# Covering a nonpolar face with a charged rim: a binder for V-type ATP synthase subunit F

## The surface to be covered

The binder covers a largely nonpolar face of its target, where a leucine-rich helix lies beside strands carrying phenylalanine. Charged residues, both acidic and basic, edge this face. The target is V-type ATP synthase subunit F from Candidatus Lokiarchaeota, and the binder is a helical minibinder of 94 residues. Nothing here was measured in the laboratory: the structures and the effects on binding are all model predictions.

Target sequence: MPDQEIYVIGYDEIVLLLGLLGIQGMVLEKSDDFMKIFKELINNPSIGMIIIALDLPSDIIDYLINFKLNNRRPFIFYLPDIFQVNIEKNNVFLNKISKTISKIIQQEVD

Starting binder sequence: SLRDAMILSRFLIRVLRTLVFLIRFLRKRNGDGELSPEEREEIREAIRERVEKELMDEEVRSVIRKLAEREEDGDDEEDGDAIMLFRFVLRLLQ

Folding the sequences together gives this model.
């Protein structure tokens, strides 16, 4: 069976919380080193899921969406800024994925 | 399915948000020091309690029931996102 390890990158509270469940991770509260770390993680075949819990600029979000559309593994779970009032409505990653999939479906109908 | 993945994502965000607020509260009480073993166990129990509370949502329960049946059958090729989120939910329930 393939390894299905989970890895979390993000602010301290999430890394601590998931660490209590045995999930490995790295505290990263600013996006400066994110791409270096992410590229190392996607080359690790033991990791099947990456949880991303930090604010990322839109160009990195767009990269992650493109990565997800072109790669089945690892799975990318992006947690929005959970201190915002409308966290469910403001999930940029999920909203962009939904829009991109809708665009692809519409093109195939045409 | 993308819908199932979105349902589980929203469930997970609600659970994790509550637990992050708890951790911040406990750290403030400790003067931003390390959490004690007793506080760590309090967080583990809070995980179980919050997950159980959020599972009262029938839409979430329906998705979890469906994915649990698929896991037993070993048929997980088409719903990779939802299956991975489901496995994360199972981790929270341990």
């Amino acid at each position: 069976m393939p390894d299905q390890e989970i890895y979390v990158i993000g602010y301290d509270e999430i890394v601590l919380l998931l660490g209590l469940l045995g999930i490995q991770g790295m505290v990263l509260e600013k996006s400066d080193d994110f791409m270096k770390i992410f590229k190392e993680l996607i080359n690790n075949p033991s990791i099947g899921m990456i949880i991303i819990a930090l604010d990322l600029p839109s160009d990195i979000i767009d990269y992650l969406i493109n990565f997800k559309l072109n790669n089945r593994r690892p799975f990318i779970f992006y947690l929005p800024d959970i201190f915002q009032v409308n966290i469910e409505k403001n999930n940029v990653f999920l909203n962009k994925i939904s829009k991109t999939i809708s665009k692809i479906i519409q093109q195939e109908v045409d | 399915s993308l819908r199932d993945a979105m349902i589980l994502s929203r469930f997970l965000i609600r659970v994790l948000r509550t637990l992050v607020f708890l951790i911040r509260f406990l750290r403030k009480r400790n003067g931003d020091g390390e959490l004690s073993p007793e506080e760590r166990e309090e967080i583990r129990e809070a995980i179980r309690e919050r997950v159980e509370k959020e599972l009262m949502d029938e839409e979430v329960r329906s998705v979890i029931r469906k994915l649990a049946e698929r896991e037993e059958d070993g048929d997980d090729e088409e719903d990779g996102d939802a299956i991975m989120l489901f496995r994360f939910v199972l981790r929270l329930l341990q």

In the starting complex, binder helix 1 supplies most of the contacts. Its Leu12, Leu16 and Val20 lie against target residues including Phe77, Leu79 and Ile14, while its Arg14, Arg24 and Arg27 form salt bridges with target Glu88, Glu13 and Asp12. Binder helix 4 adds Leu85 and Phe88 against target Phe77, and Asp81 pairs with target Lys68.

Each mutant below is built on the reference, the best design so far, and is compared with it. Most combine several edits, so an outcome belongs to the set unless another mutant separates its parts.

## The nonpolar center and Lys68

The first mutant combines Leu16 to Met, Gly80 to Ala, Asp81 to Glu and Leu92 to Met. It is predicted to strengthen binding and becomes the new reference, with all four edits carried forward. Leu16 lay against target Ile14 and Leu79; Met16 meets Leu17, Leu18, Phe77 and Leu79. Ala80 gains contact with Phe75, and Met92 settles against Leu21, which Leu92 only grazed. Glu81 keeps the salt bridge with Lys68. The added nonpolar contact probably helps, though no single edit can be credited.

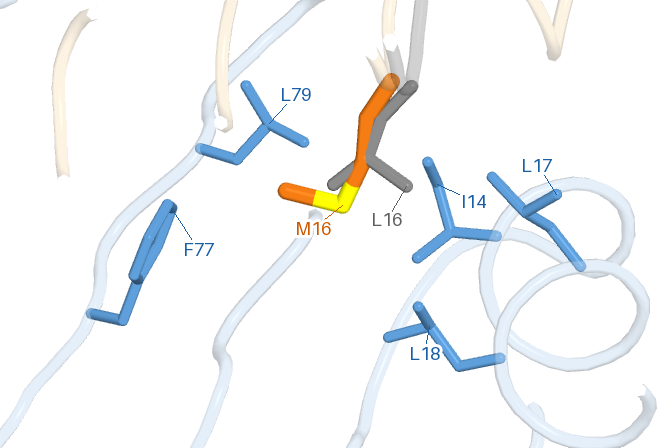
Leu16 to Met on the binder, with the old side chain in gray, the new one in orange and target residues Ile14, Leu17, Leu18, Phe77 and Leu79 in blue. Throughout, dashed lines are the polar contacts of just the one model drawn; the text counts only contacts that most of the models share.

The next mutant carries Arg40 to Glu, Ile47 to Thr and Leu85 to His. It ranks level with the reference, which stays in place. Glu40 still rests against target Leu20, as Arg40 did, and His85 keeps Leu85's contacts with Met49 and Phe77. Thr47 loses Leu21 and only brushes Leu17. Histidine's aromatic ring may suit the neighboring Phe77 well enough to replace leucine.

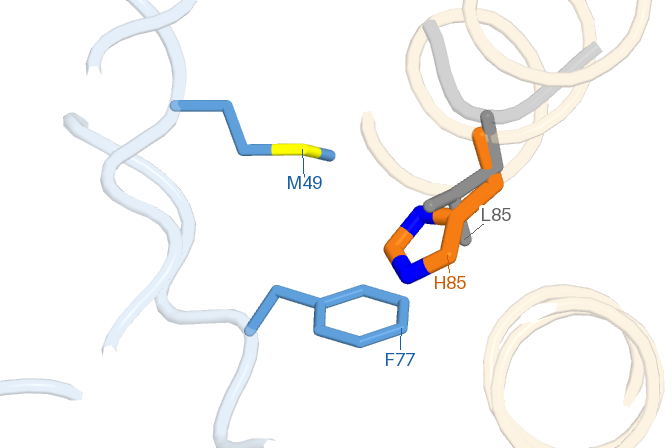
Leu85 to His on the binder, beside target residues Met49 and Phe77.

Ile13 to Val, Met16 to Tyr and Glu81 to Asp come together in another mutant, which is predicted to weaken binding severely. The reference is unchanged. Val13 gives up target Phe77 and Leu79 for Pro80 and Ile82, while keeping Ile87. Tyr16 gains Ile14 but loses Phe77, and Asp81 holds its salt bridge with Lys68 but not its contact with Phe75. Tyrosine's bulk and polar hydroxyl may fit poorly in this nonpolar center.

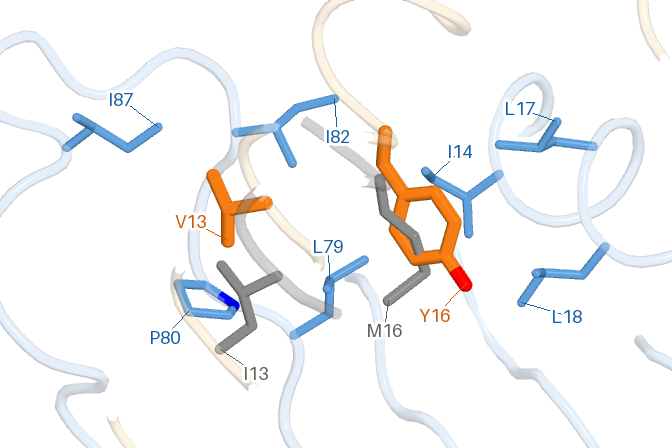
Met16 to Tyr and Ile13 to Val on the binder, near target residues Ile14, Leu17, Leu18, Leu79, Pro80, Ile82 and Ile87.

In the following mutant the edits are Leu19 to Phe, Ile47 to Tyr and Met84 to Val. It underperforms the reference in silico by a wide margin and is set aside. Phe19 keeps its predecessor's contact with target Leu17, while Tyr47 retains Leu21 but not Leu17. Met84 touched Gln4, Gly48, Met49 and Phe75; Val84 reaches only the last two. Valine's shorter side chain may account for that loss, but the whole binder also shifts, so the cause stays open.

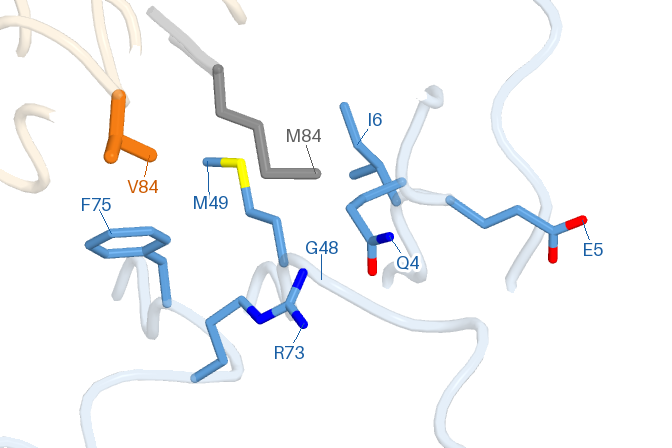
Met84 to Val on the binder, near target residues Gln4, Gly48, Met49 and Phe75.

## Arg72 and the outer contacts

Ile13 to Val returns, now with Glu77 to Lys and Arg87 to Tyr. This mutant is expected to be a weaker binder, and the reference stands. Val13 again loses target Phe77, though it keeps Leu79 and Ile87 and adds Pro80 and Ile82. Glu77 formed a salt bridge with Arg72, which Lys77 hardly meets. Arg87's hydrogen bond to Gln4 gives way to contacts between Tyr87 and Met1 and Pro2. Lysine and Arg72 carry the same charge, a likely part of the penalty.

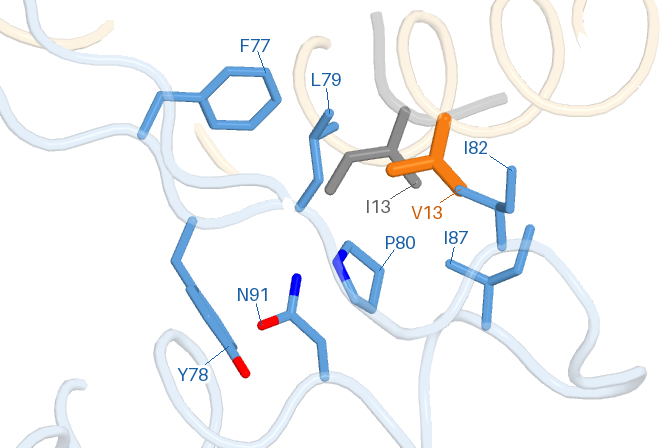
Ile13 to Val on the binder, near target residues Phe77, Leu79, Pro80, Ile82 and Ile87.

Leu2 to Ala, Ile43 to Phe and Ala80 to Ser make up the next mutant. Its computed binding is essentially unchanged, so none of the edits is adopted. Ala2 scarcely reaches target Ile101, where Leu2 was firmly placed, and Ser80 all but leaves Phe75. Phe43, by contrast, keeps Leu20 and adds Leu17. The larger nonpolar ring may offset the two smaller side chains.

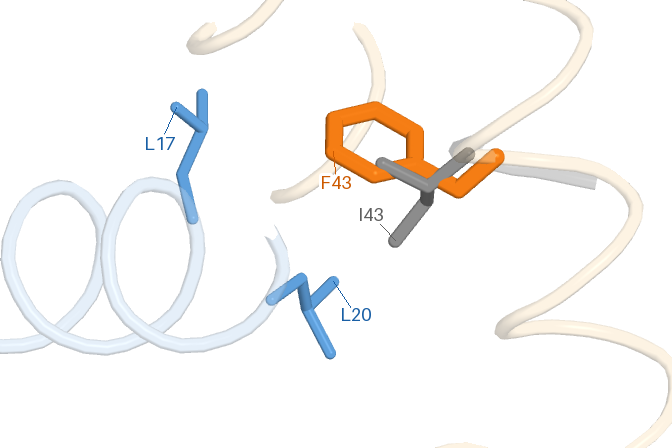
Ile43 to Phe on the binder, beside target residues Leu17 and Leu20.

Another mutant joins Arg17 to Val, Arg24 to Tyr and Arg40 to Ala. It ranks lower than the reference, which is retained. Arg17's side chain made hydrogen bonds to the target backbone at Ile82, Gln84 and Val85; Val17 instead contacts Phe83. Tyr24 still touches Glu13 and gains Ile87, Glu88 and Leu94, but the salt bridge with Glu13 is gone. Ala40 nearly loses Leu20, and the pose moves. Uncharged tyrosine cannot replace arginine's charge pairing, which may contribute to the loss.

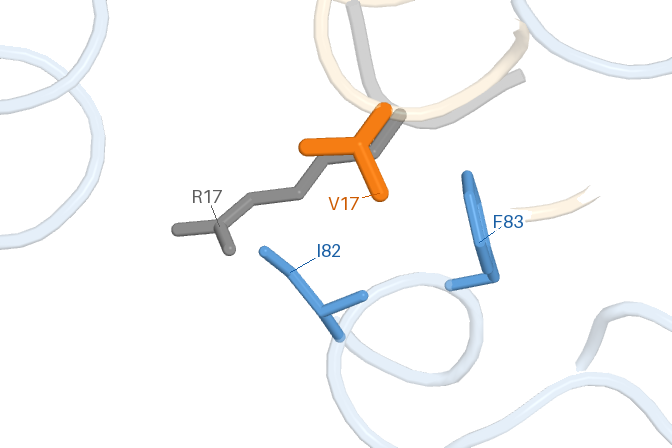
Arg17 to Val, with the old binder laid onto the new pose, beside target residues Ile82 and Phe83.

## Around Ile23, Glu13 and Glu88

Ile47 to Thr reappears alongside Lys53 to Ala and Phe88 to Val. The mutant outperforms the reference in silico and replaces it, so these three edits join the earlier four. Thr47 again has little hold on target Leu17, and residue 53 has no steady target contact before or after. Phe88 met Leu18, Ile23 and Ile51, whereas Val88 only grazes Ile6 and Ile23. Elsewhere, Met16 gains Ile14, Met84 gains Ile6, and Arg91's side chain bonds to the backbone of Gly22. Smaller side chains may let neighbors resettle, but the contacts do not fully explain the gain.

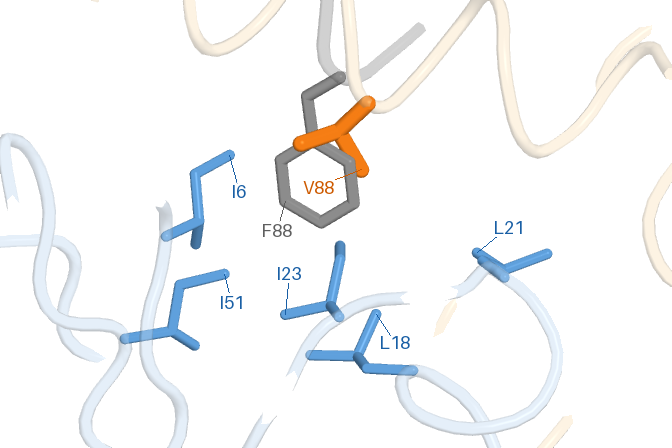
Phe88 to Val on the binder, near target residues Ile6, Leu18, Leu21, Ile23 and Ile51.

Against this new reference, a mutant with Arg24 to Tyr, Glu81 to Thr and Met92 to Phe is computed to be strongly unfavorable. It is not kept. Tyr24 loses the salt bridge with target Glu13 and most other contact there. Thr81 likewise loses the pairing with Lys68 and nearly all touch with Phe75. Phe92 actually gains, meeting Leu17 and Leu18 as well as Leu21, but the binder shifts. Losing two opposite-charge pairs probably outweighs the extra nonpolar contact.

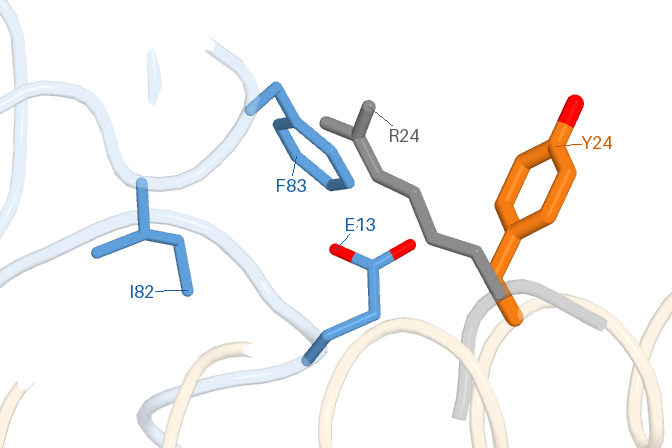
Arg24 to Tyr on the binder, near target residues Glu13, Ile82 and Phe83.

The next set is Arg14 to Ile, Met16 to Glu, Leu35 to Met and Glu77 to Asp. It is expected to be a far weaker binder, leaving the reference in place. The model settles on no trustworthy arrangement, so new contacts cannot be read. In the reference, Arg14 pairs with target Glu88, Met16 lies among Ile14, Leu17, Leu18 and Phe77, Leu35 just meets Leu16, and Glu77 pairs with Arg72 and Arg73. A negative charge at position 16, amid nonpolar neighbors, is a plausible contributor.

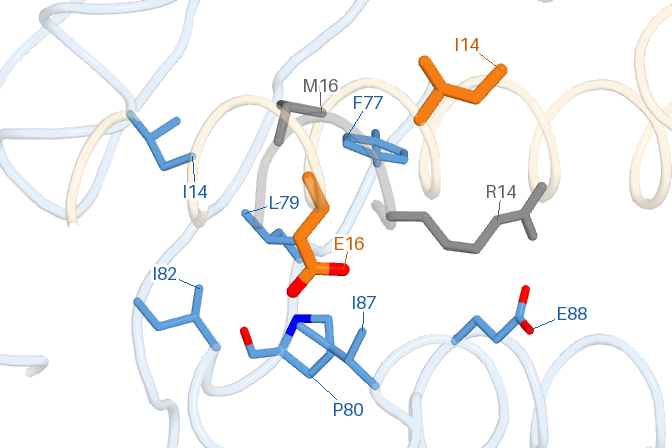
Met16 to Glu and Arg14 to Ile, with the variant laid onto the earlier design's pose, near target residues Ile14, Phe77, Leu79, Ile87 and Glu88.

## From Phe77 to the Lys68 corner

Ser9 to Asp, Arg10 to Asn, Ile13 to Asn and Arg87 to Val are tested together. The mutant ranks much lower, and the reference holds. Asp9 keeps target Phe77 but loses Leu94, while Asn10 loses Glu88 altogether. Ile13 was set against Phe77, Leu79 and Ile87; Asn13 has only faint contact with Leu79 and Pro80. Val87 exchanges a hydrogen bond with Gln4 for contact with Ile6. Polar asparagine is probably a poor match for the nonpolar surroundings of position 13.

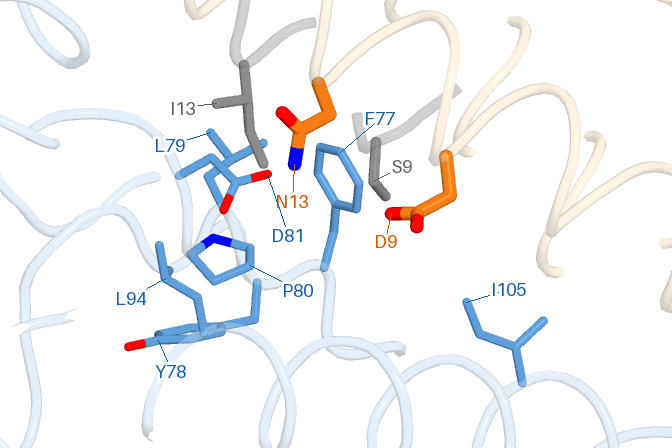
Ile13 to Asn and Ser9 to Asp on the binder, near target residues Phe77, Leu79, Pro80 and Leu94.

Glu77 to Asp, Glu81 to Arg, Leu85 to Phe and Arg87 to Met form another mutant. It is predicted to weaken binding greatly and is dropped. Asp77 loses the salt bridges with target Arg72 and Arg73, and Met87 has no steady contact in place of the bond to Gln4. Phe85 keeps Phe77 but not Met49. Arg81 still touches Phe75, yet now sits near Lys68 with the same charge. That repulsion is a likely factor, although the pose also shifts.

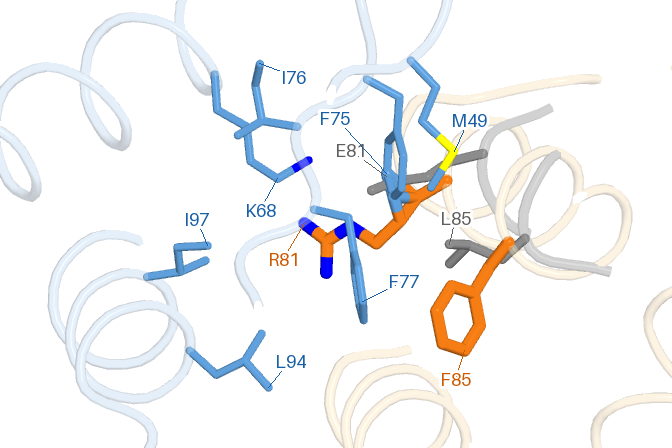
Glu81 to Arg and Leu85 to Phe on the binder, near target residues Met49, Lys68, Phe75 and Phe77.

Leu85 to His returns with Asp75 to Glu and Arg91 to Lys. Predicted binding stays about where it was, and so does the reference. Residue 75 has no steady target contact in either form. His85 keeps target Phe77 but loses Met49. Lys91 retains Ile23 while giving up Leu21 and the side-chain hydrogen bonds to the backbone of Leu21 and Gly22. Lysine preserves the positive charge, which may soften the change, though the contacts alone would suggest some cost.

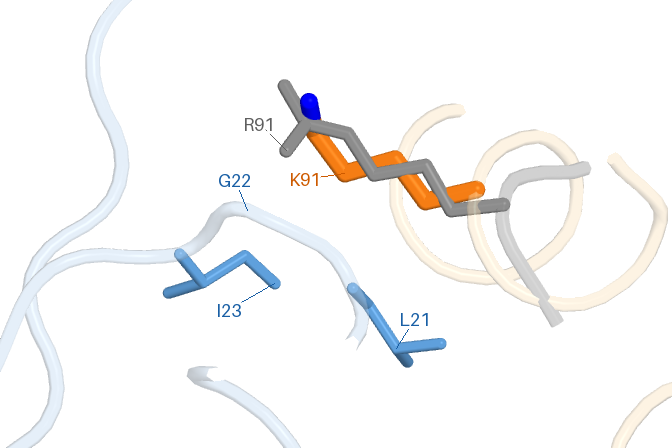
Arg91 to Lys on the binder, near target residues Leu21, Gly22 and Ile23.

A further mutant has Arg17 to Trp, Arg44 to Tyr, Ala80 to Phe and Glu81 to Gln. It is computed to be markedly unfavorable, so the reference remains. Trp17 trades hydrogen bonds to the backbone of target Ile82 and Gln84 for one to Pro80, and touches Tyr11, Leu79 and Ile82 as well. Tyr44 keeps its bond to the backbone of Leu20, and Phe80 adds Asp3, Gly48 and Arg73 to Phe75. Gln81 loses the Lys68 salt bridge. The bulky new rings may help displace the binder, whose pose shifts.

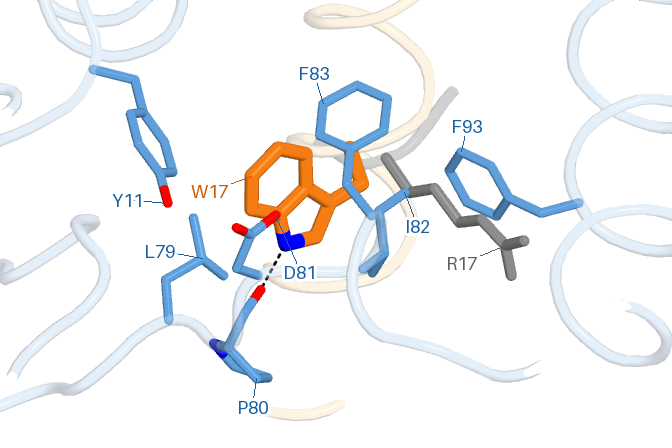
Arg17 to Trp, with the old binder laid onto the new pose, near target residues Tyr11, Leu79, Pro80, Asp81 and Ile82.

## The acidic rim and Phe77

Arg10 to His, Arg17 to Ile and Arg27 to Ile are combined next. The mutant is predicted to bind about as well as the reference, which is kept. His10 has only slight contact with target Glu88 and Leu94. Ile17 loses the hydrogen bonds to the backbone of Ile82 and Gln84 but stays against Ile87. Ile27 has no steady contact, so the salt bridge with Asp12 vanishes. Those polar contacts may add little net benefit, since charged groups must give up water to form them.

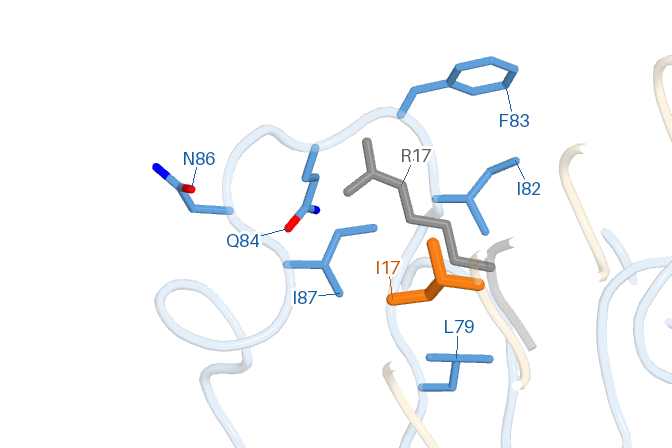
Arg17 to Ile on the binder, near target residues Ile82, Gln84 and Ile87.

Leu19 to Gln, Glu81 to Lys and Leu85 to Val follow. The set is expected to make a much weaker binder and is rejected. Gln19 still touches target Leu17, and Val85 keeps both Met49 and Phe77. Lys81 remains against Phe75, but its salt bridge with Lys68 is replaced by a meeting of like charges. That reversal is the clearest candidate for the loss.

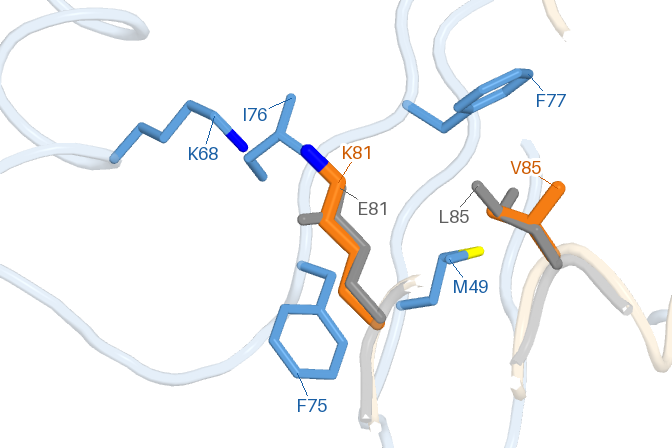
Glu81 to Lys and Leu85 to Val on the binder, near target residues Met49, Lys68, Phe75 and Phe77.

Phe21 to Tyr, Glu81 to Gln and Leu85 to Arg make up the next mutant. It underperforms in silico, and the reference is unchanged. Tyr21 stays against target Phe83. Gln81 swaps the Lys68 salt bridge for a side-chain hydrogen bond to the backbone of Ile76, and also meets Leu94. Arg85 keeps Phe77 and gains Leu94 but loses Met49. Neutral glutamine cannot restore the charge pairing, a probable handicap, though the pose shifts too.

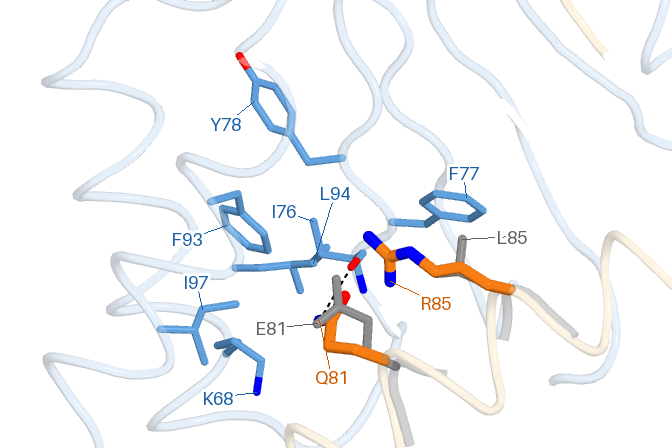
Glu81 to Gln and Leu85 to Arg, with the old binder laid onto the new pose, near target residues Lys68, Ile76, Phe77 and Leu94.

## The final complex

The best design is the reference that emerged with Thr47, Ala53 and Val88, added to Met16, Ala80, Glu81 and Met92. It ranks far higher than the starting binder.

Final binder sequence: SLRDAMILSRFLIRVMRTLVFLIRFLRKRNGDGELSPEEREEIREATRERVEAELMDEEVRSVIRKLAEREEDGDDEEDAEAIMLFRVVLRMLQ

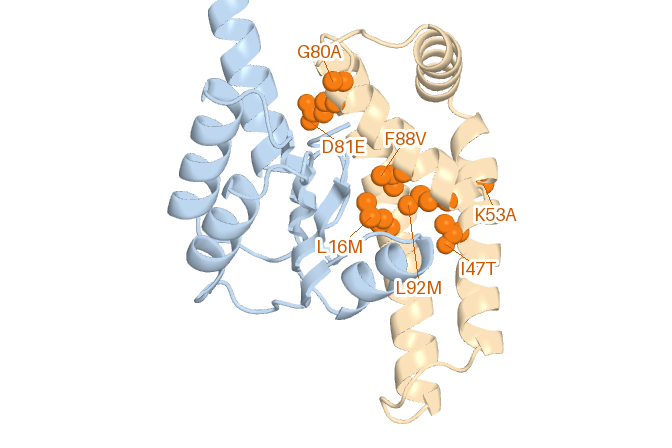
The whole final complex, with the target in pale blue, the binder in pale orange and the side chains that differ from the start as orange spheres.

## What this target wants from a binder

The predictions favor a nonpolar center on binder helix 1. Position 13 suits isoleucine: valine and asparagine appear only in mutants that rank lower. Position 16 suits flexible, nonpolar methionine, while tyrosine and glutamate both accompany large predicted losses. On helix 4, methionine at 84 and 92 covers target Phe75 and Leu21, and a small alanine at 80 fits beside Phe75.

Charge matters most visibly at position 81. Glutamate faces target Lys68, and every mutant replacing it ranks lower, whether with aspartate, threonine, glutamine, arginine or lysine. Other edits were always present, so the evidence is consistent rather than conclusive. Arginine at 24, facing Glu13, and glutamate at 77, near Arg72 and Arg73, are also sensible to keep, with the same caution.

Other positions look more tolerant. Histidine at 85 and lysine at 91 leave predicted binding about level, as does isoleucine at 17 or 27, and threonine at 47 is part of the best design. The choices to avoid are positive charge near Lys68, polar or charged groups in the nonpolar center, and bulky rings added without checking that the pose holds. More contacts alone do not guarantee a better prediction.